# Designing a nanobody against a CATRA-Associated Small Protein domain

The target is a CATRA-Associated Small Protein domain-containing protein from Lentzea.

Target sequence: MVTIDPELVRDVAEKIQWFVDGRRTPNVWQRFDSALTAVGAAHGANDAAAMEQVLYELELLSRRVAEKQGQESAEEPPPKVRDRANELVHTLLPDDEQDE

Starting nanobody, numbered sequentially along its chain: QVQLQESGGGSVQAGGSLTLSCAASGYTSSINAMGWFRQAPGKENEGVAAISRRYRTTTYADSVKGRFTISRDNAKDTVYLRMNSLKPEDTAIYYCASLRLPRLSSEDADYWGQGTQVTVSS

All structures and effects on binding here are computed, not measured.

## 1. Y55K

Problem: Evaluate the effect of Y55K on the binder's affinity for the target.

Solution: Predicted affinity falls sharply. In the binder's CDR2 loop, Tyr55 rests against target Asp5, Glu7, Leu8, Glu52 and Leu55 and hydrogen-bonds to Asp11. The mutant cannot be placed reliably. Lysine's charge suits these acidic neighbours but probably cannot replace a broad ring. The starting design remains the template, the best design so far.

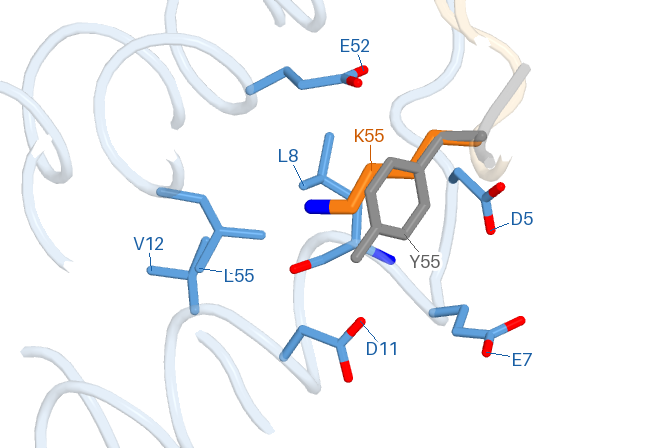
Y55K on the template's pose, with the old side chain gray, the new one orange, and target residues including Leu8 and Asp11 blue. The close-ups each come from a single predicted structure, whose polar contacts are dashed; only those that persist from model to model count as bonds in the text.

## 2. S52D

Problem: Does S52D bring stronger binding than the template's?

Solution: No, predicted binding weakens greatly. Ser52 in CDR2 hydrogen-bonds to target Glu52, whereas the mutant has no dependable pose. Aspartate adds bulk and negative charge beside that carboxylate, and either could be responsible.

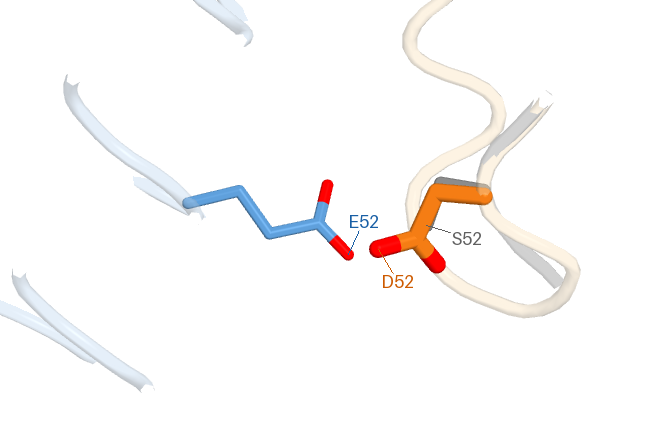
S52D laid onto the template's pose beside target Glu52.

## 3. R54H+Y55F+R56N

Problem: Does R54H+Y55F+R56N improve binding, or is it a liability?

Solution: It is a severe predicted liability, and no convincing complex emerges. In the template's CDR2, Arg54 forms salt bridges with target Asp11 and Glu59, the Tyr55 hydroxyl bonds to target Asp11, and the Arg56 backbone bonds to target Asp5. Losing two positive charges and a hydroxyl plausibly hurts on this acidic surface, but their effects cannot be separated.

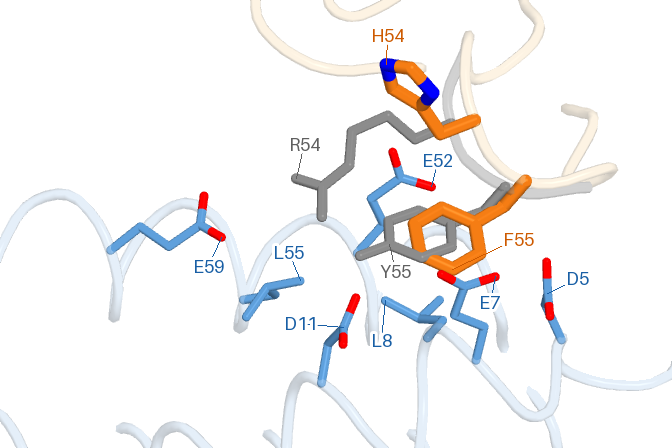
R54H+Y55F on the template's pose near target Asp11 and Glu59.

## 4. R54A+Y55F

Problem: In the model, does R54A+Y55F tighten or loosen the complex?

Solution: It loosens the modelled complex greatly, leaving the binder's position uncertain. Alanine cannot form salt bridges, and phenylalanine keeps the ring without its hydroxyl. Both polar links to target Asp11 therefore go, along with the one to Glu59. The ring alone seems insufficient, though either change could dominate.

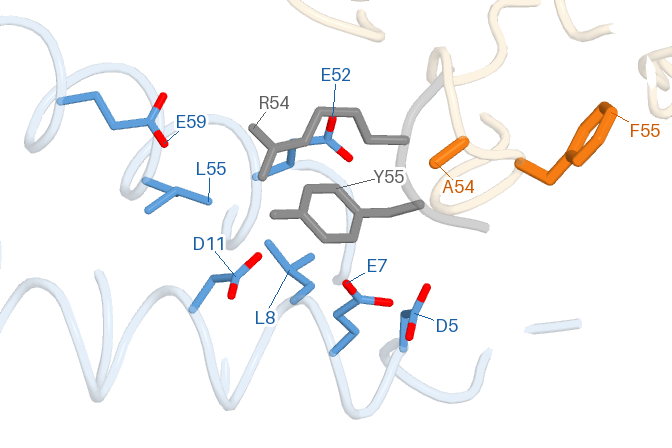
R54A+Y55F on the template's pose near target Asp11, Leu55 and Glu59.

## 5. R56S+R100N+R103K

Problem: Is the R56S+R100N+R103K mutant worse at binding than the template?

Solution: No, it is predicted to be better. Binder Ser56 keeps the backbone hydrogen bond to target Asp5 and adds another through its side chain. In CDR3, Asn100 still lies against target Tyr56, and Lys103 still bonds to target Gln53. The added bond may help, but no change is tested alone. All three enter the template.

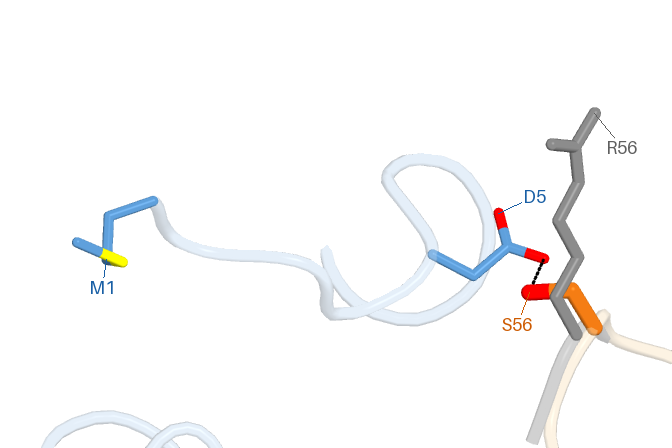
R56S beside target Met1 and Asp5.

## 6. Y55V

Problem: Evaluate how Y55V affects affinity.

Solution: Computed affinity drops steeply. The template's Tyr55 touches six target residues, from Asp5 to Leu55, while the mutant finds no reliable placement. Valine is hydrophobic but short and lacks a hydroxyl. As with lysine, the likely cost is the ring's coverage and its bond to target Asp11.

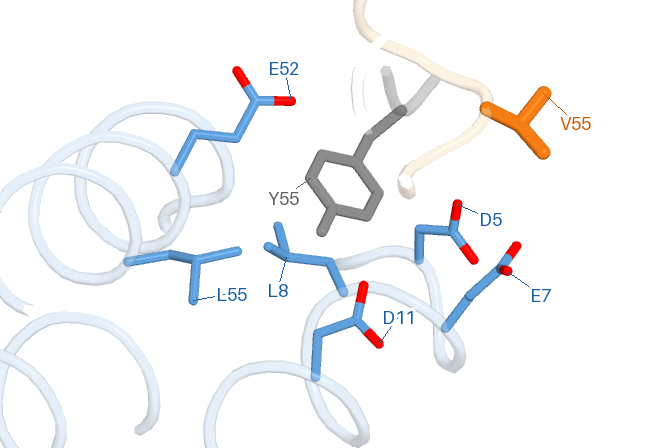
Y55V among target residues including Leu8, Asp11 and Leu55.

## 7. T57F+N100P+S106Q

Problem: Does T57F+N100P+S106Q strengthen binding?

Solution: No, predicted binding is far weaker, with no trustworthy pose. In the template, Thr57 of CDR2 sits against target Ala48 and Ala49 and hydrogen-bonds to Glu52. Binder Asn100 meets target Tyr56, while Ser106 in CDR3 makes no lasting contact. Phenylalanine may crowd the alanines and proline may distort CDR3, but the blame cannot be apportioned.

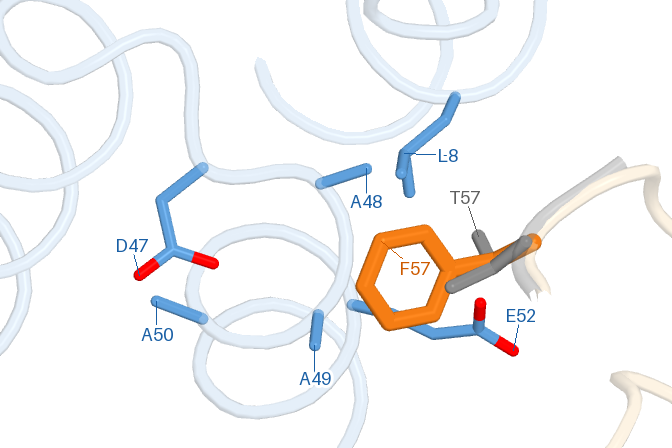
T57F on the template's pose near target Ala48, Ala49 and Glu52.

## 8. L101Q

Problem: Is L101Q an improvement or a liability?

Solution: It is a predicted liability. Leu101 in CDR3 lies across target Glu52, Gln53 and Tyr56, but glutamine retains only the Gln53 contact. Binder Ser56 also loses a hydrogen bond to target Asp5. A polar amide probably covers this patch less well than a nonpolar surface does.

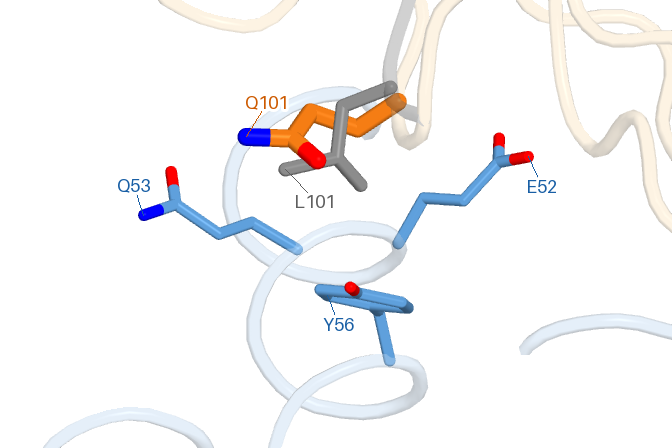
L101Q beside target Glu52, Gln53 and Tyr56.

## 9. N100G

Problem: Does N100G tighten or loosen the modelled complex?

Solution: The modelled complex loosens. Binder Asn100 leans on target Tyr56, whereas glycine, having no side chain, makes no consistent contact. Extra loop flexibility may add to the cost.

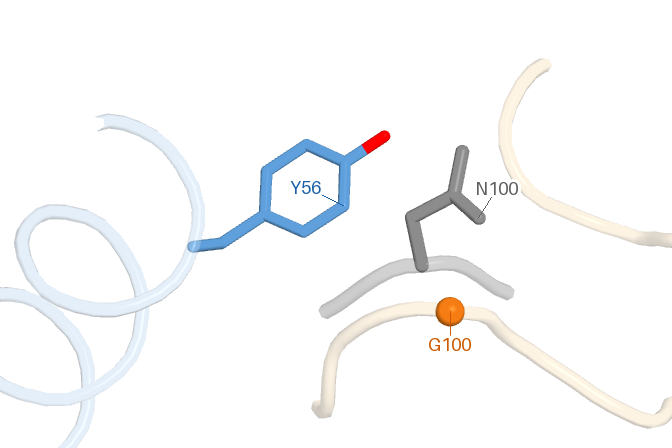
N100G beside target Tyr56.

## 10. N32L

Problem: Does the N32L mutant bind less well than the template?

Solution: No, its predicted binding is better. Asn32 in CDR1 only grazes target Glu52 and Tyr56, while leucine settles against Tyr56. Hydrophobic contact with that ring apparently outweighs the loss of the hydrogen bond from binder Lys103 to target Gln53. N32L joins the template.

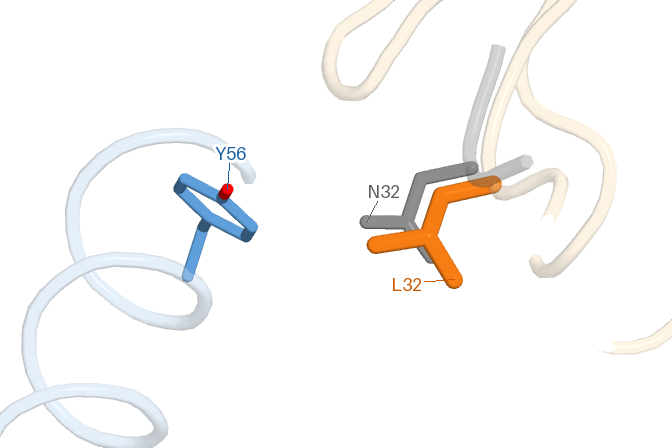
N32L beside target Tyr56.

## 11. S106A

Problem: Assess the effect of S106A on affinity.

Solution: Predicted affinity is about the same. Neither serine nor alanine at this CDR3 position stays in contact with the target, so the hydroxyl appears dispensable. The template keeps Ser106.

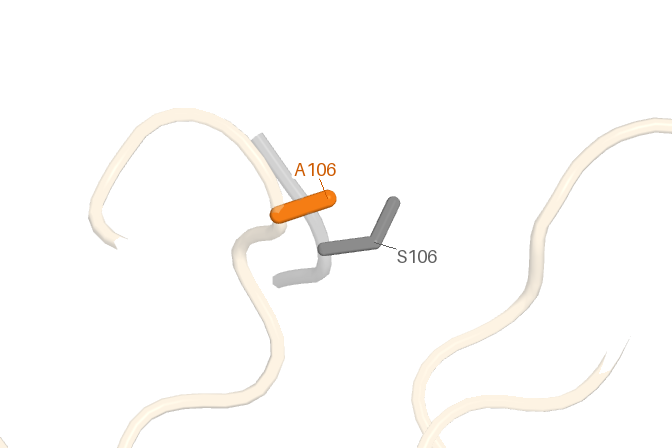
S106A, with no target residue near enough to draw.

## 12. T57R

Problem: Does T57R bring about stronger binding?

Solution: No, computed binding weakens drastically, and the mutant has no settled pose. Binder Thr57 fits against target Ala48 and Ala49 while bonding to Glu52. Arginine could in principle pair with that glutamate, but it is probably too large for the space.

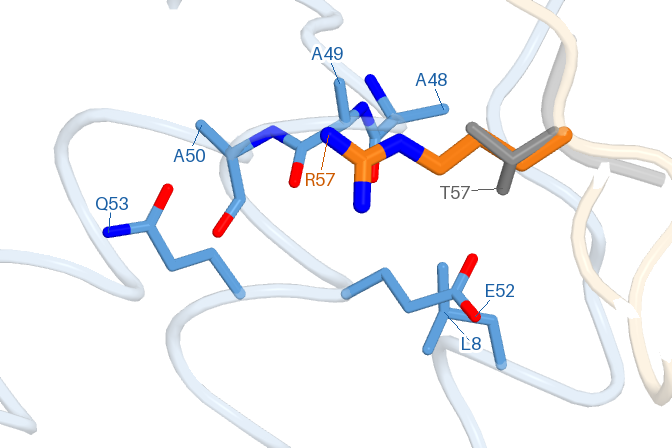
T57R on the template's pose near target Ala48, Ala49 and Glu52.

## 13. S52L+Y55V+K103R

Problem: Does S52L+Y55V+K103R help binding or hinder it?

Solution: It badly hinders predicted binding, and no reliable complex forms in the model. Leucine cannot reproduce the hydrogen bond from binder Ser52 to target Glu52, and valine removes the Tyr55 ring. The template's Lys103 only brushes target Gln53. Y55V, very costly alone in mutant 6, could suffice to explain this.

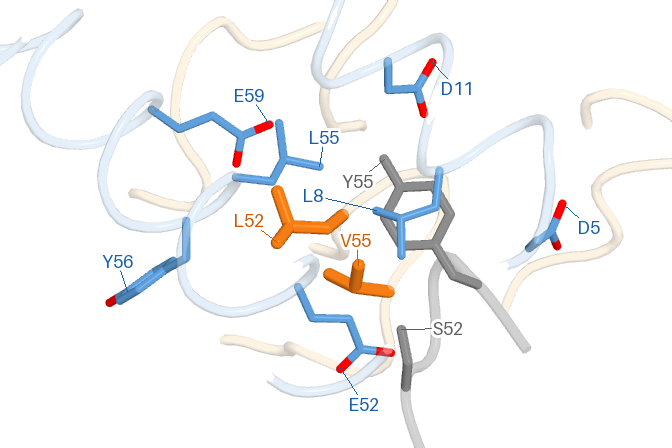
S52L+Y55V near target Asp11, Glu52 and Leu55.

## 14. S52N

Problem: In the model, is the complex tighter or looser with S52N?

Solution: The modelled complex is much looser, with no well-defined pose. Asparagine is neutral and could donate a hydrogen bond to target Glu52, as serine does. Since it fares poorly, like aspartate, size or bond geometry probably matters here beyond charge.

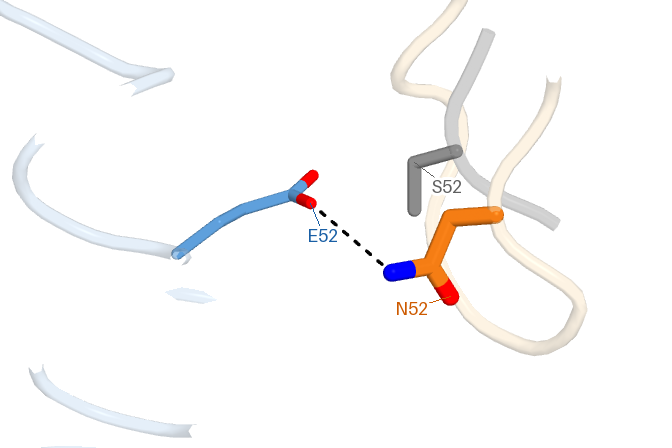
S52N beside target Glu52.

## 15. Y55N+T57Y

Problem: Is Y55N+T57Y a poorer binder than the template?

Solution: Yes, it is predicted to be far poorer and cannot be positioned with confidence. It removes the ring that covers target Leu8 and Leu55 and adds one where threonine meets target Ala48 and Ala49. Both changes plausibly mismatch the available space.

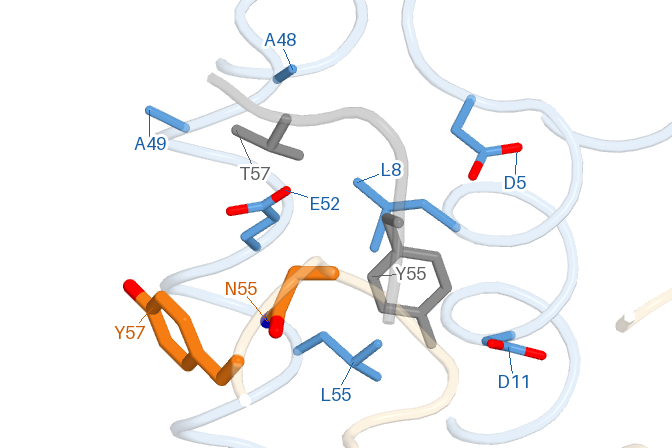
Y55N+T57Y near target Leu8, Asp11, Ala48 and Ala49.

## 16. L32Q+T57R

Problem: Evaluate the effect of L32Q+T57R on affinity.

Solution: Predicted affinity decreases greatly, and the binder adopts a different pose. Binder residue 32 leaves target Tyr56 to hydrogen-bond with Lys15 and Ser62 and touch Trp18. Binder Arg57 forms a salt bridge with target Asp11 but also presses against the like-charged Arg10. These new contacts apparently do not repay the loss of the original arrangement, and T57R is already damaging alone.

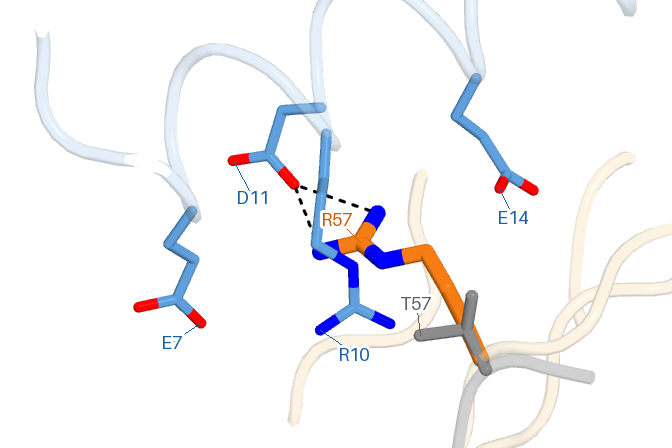
T57R near target Glu7, Arg10, Asp11 and Glu14, with the template laid onto the mutant's pose.

## 17. L101Y+S106A

Problem: Does L101Y+S106A give stronger binding than the template's?

Solution: Yes, stronger binding is predicted. Binder Tyr101 keeps leucine's contacts with target Glu52, Gln53 and Tyr56. Its neighbours Pro102 and Lys103 now reach target Ala49, and Lys103 regains its hydrogen bond to target Gln53. Because S106A alone is neutral, L101Y probably supplies the gain, perhaps by reseating CDR3 with its broader ring. Both changes enter the template.

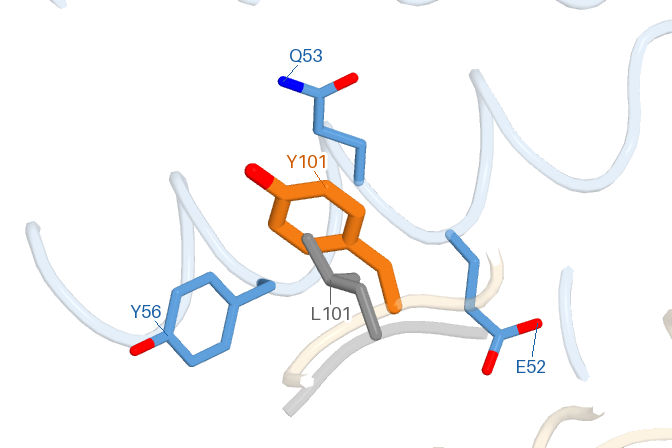
L101Y beside target Glu52, Gln53 and Tyr56.

## 18. P102L

Problem: Does P102L improve binding, or is it a liability?

Solution: It is a major predicted liability. Leucine preserves proline's contacts with target Ala49 and Glu52, but its CDR3 neighbours suffer. Binder Asn100 loses both its packing and a hydrogen bond with target Tyr56, and binder Tyr101 parts from target Glu52. Proline's rigid backbone probably holds the loop in shape.

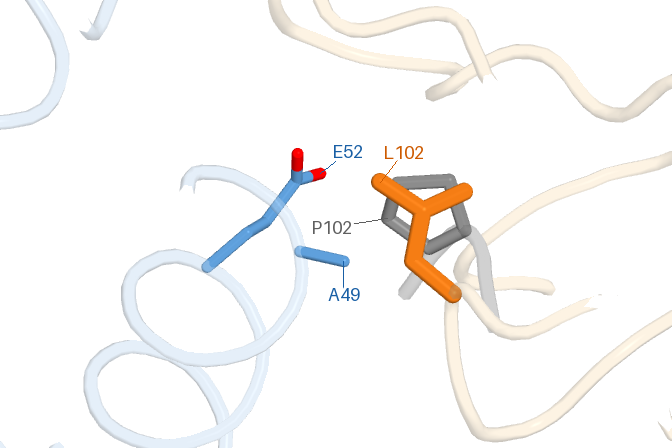
P102L beside target Ala49 and Glu52.

## 19. Y55R+T57M

Problem: Does Y55R+T57M tighten or loosen the computed complex?

Solution: The computed complex loosens greatly and has no credible pose. Arginine replaces the binder ring that bonds to target Asp11, while methionine is longer than threonine and lacks its hydroxyl for target Glu52. Earlier mutants suggest that either change could be costly.

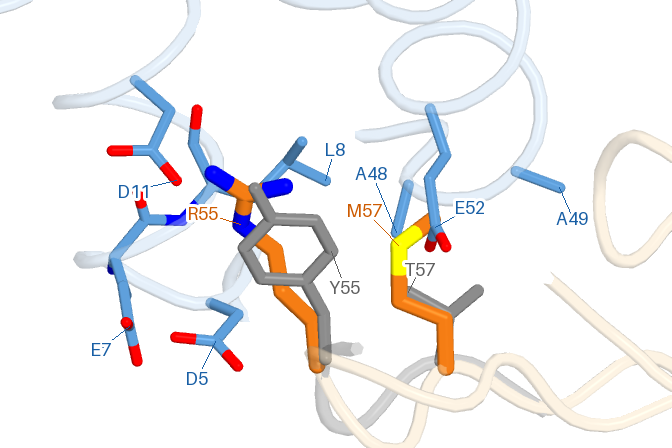
Y55R+T57M on the template's pose near target Asp11, Ala48 and Glu52.

## What the target wants from a binder

The best design is mutant 17, which carries N32L+R56S+R100N+L101Y+R103K+S106A. It is predicted to bind far better than the starting design, with a confidently modelled interface.

Final sequence: QVQLQESGGGSVQAGGSLTLSCAASGYTSSILAMGWFRQAPGKENEGVAAISRRYSTTTYADSVKGRFTISRDNAKDTVYLRMNSLKPEDTAIYYCASLNYPKLSAEDADYWGQGTQVTVSS

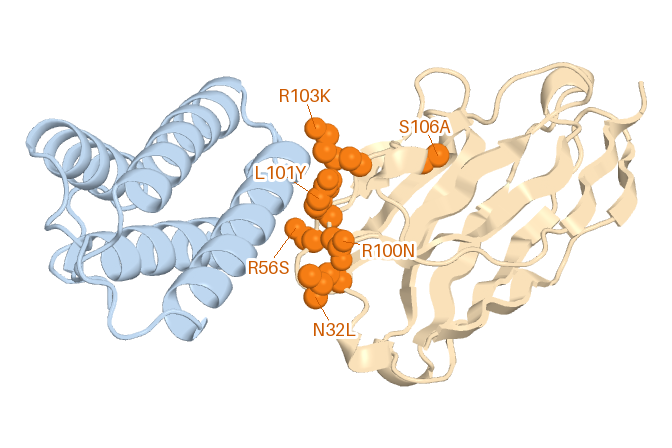
The final complex, with the target pale blue, the binder pale orange, and side chains that differ from the start as orange spheres.

In CDR2, the predictions favor small hydroxyl-bearing residues, Ser52 and Thr57, bonded to target Glu52. They also favor Tyr55, spread over target Leu8, Leu55 and their acidic neighbours and bonded to Asp11. Binder Arg54 pairs with target Glu59 and binder Ser56 with target Asp5, though neither position is tested alone.

Around target Tyr56, the predictions favor a hydrophobic Leu32 from CDR1 and, from CDR3, a contacting side chain such as Asn100 and an aromatic Tyr101. Binder Pro102 appears to brace that loop, with Lys103 reaching target Ala49 and Gln53. Binder position 106 accepts serine or alanine.

The predictions argue against enlarging binder residues 52 or 57, removing the ring at 55, or placing glycine at 100, glutamine at 101 or leucine at 102. Although the site is acidic, added positive charge does not appear to make up for a poor fit.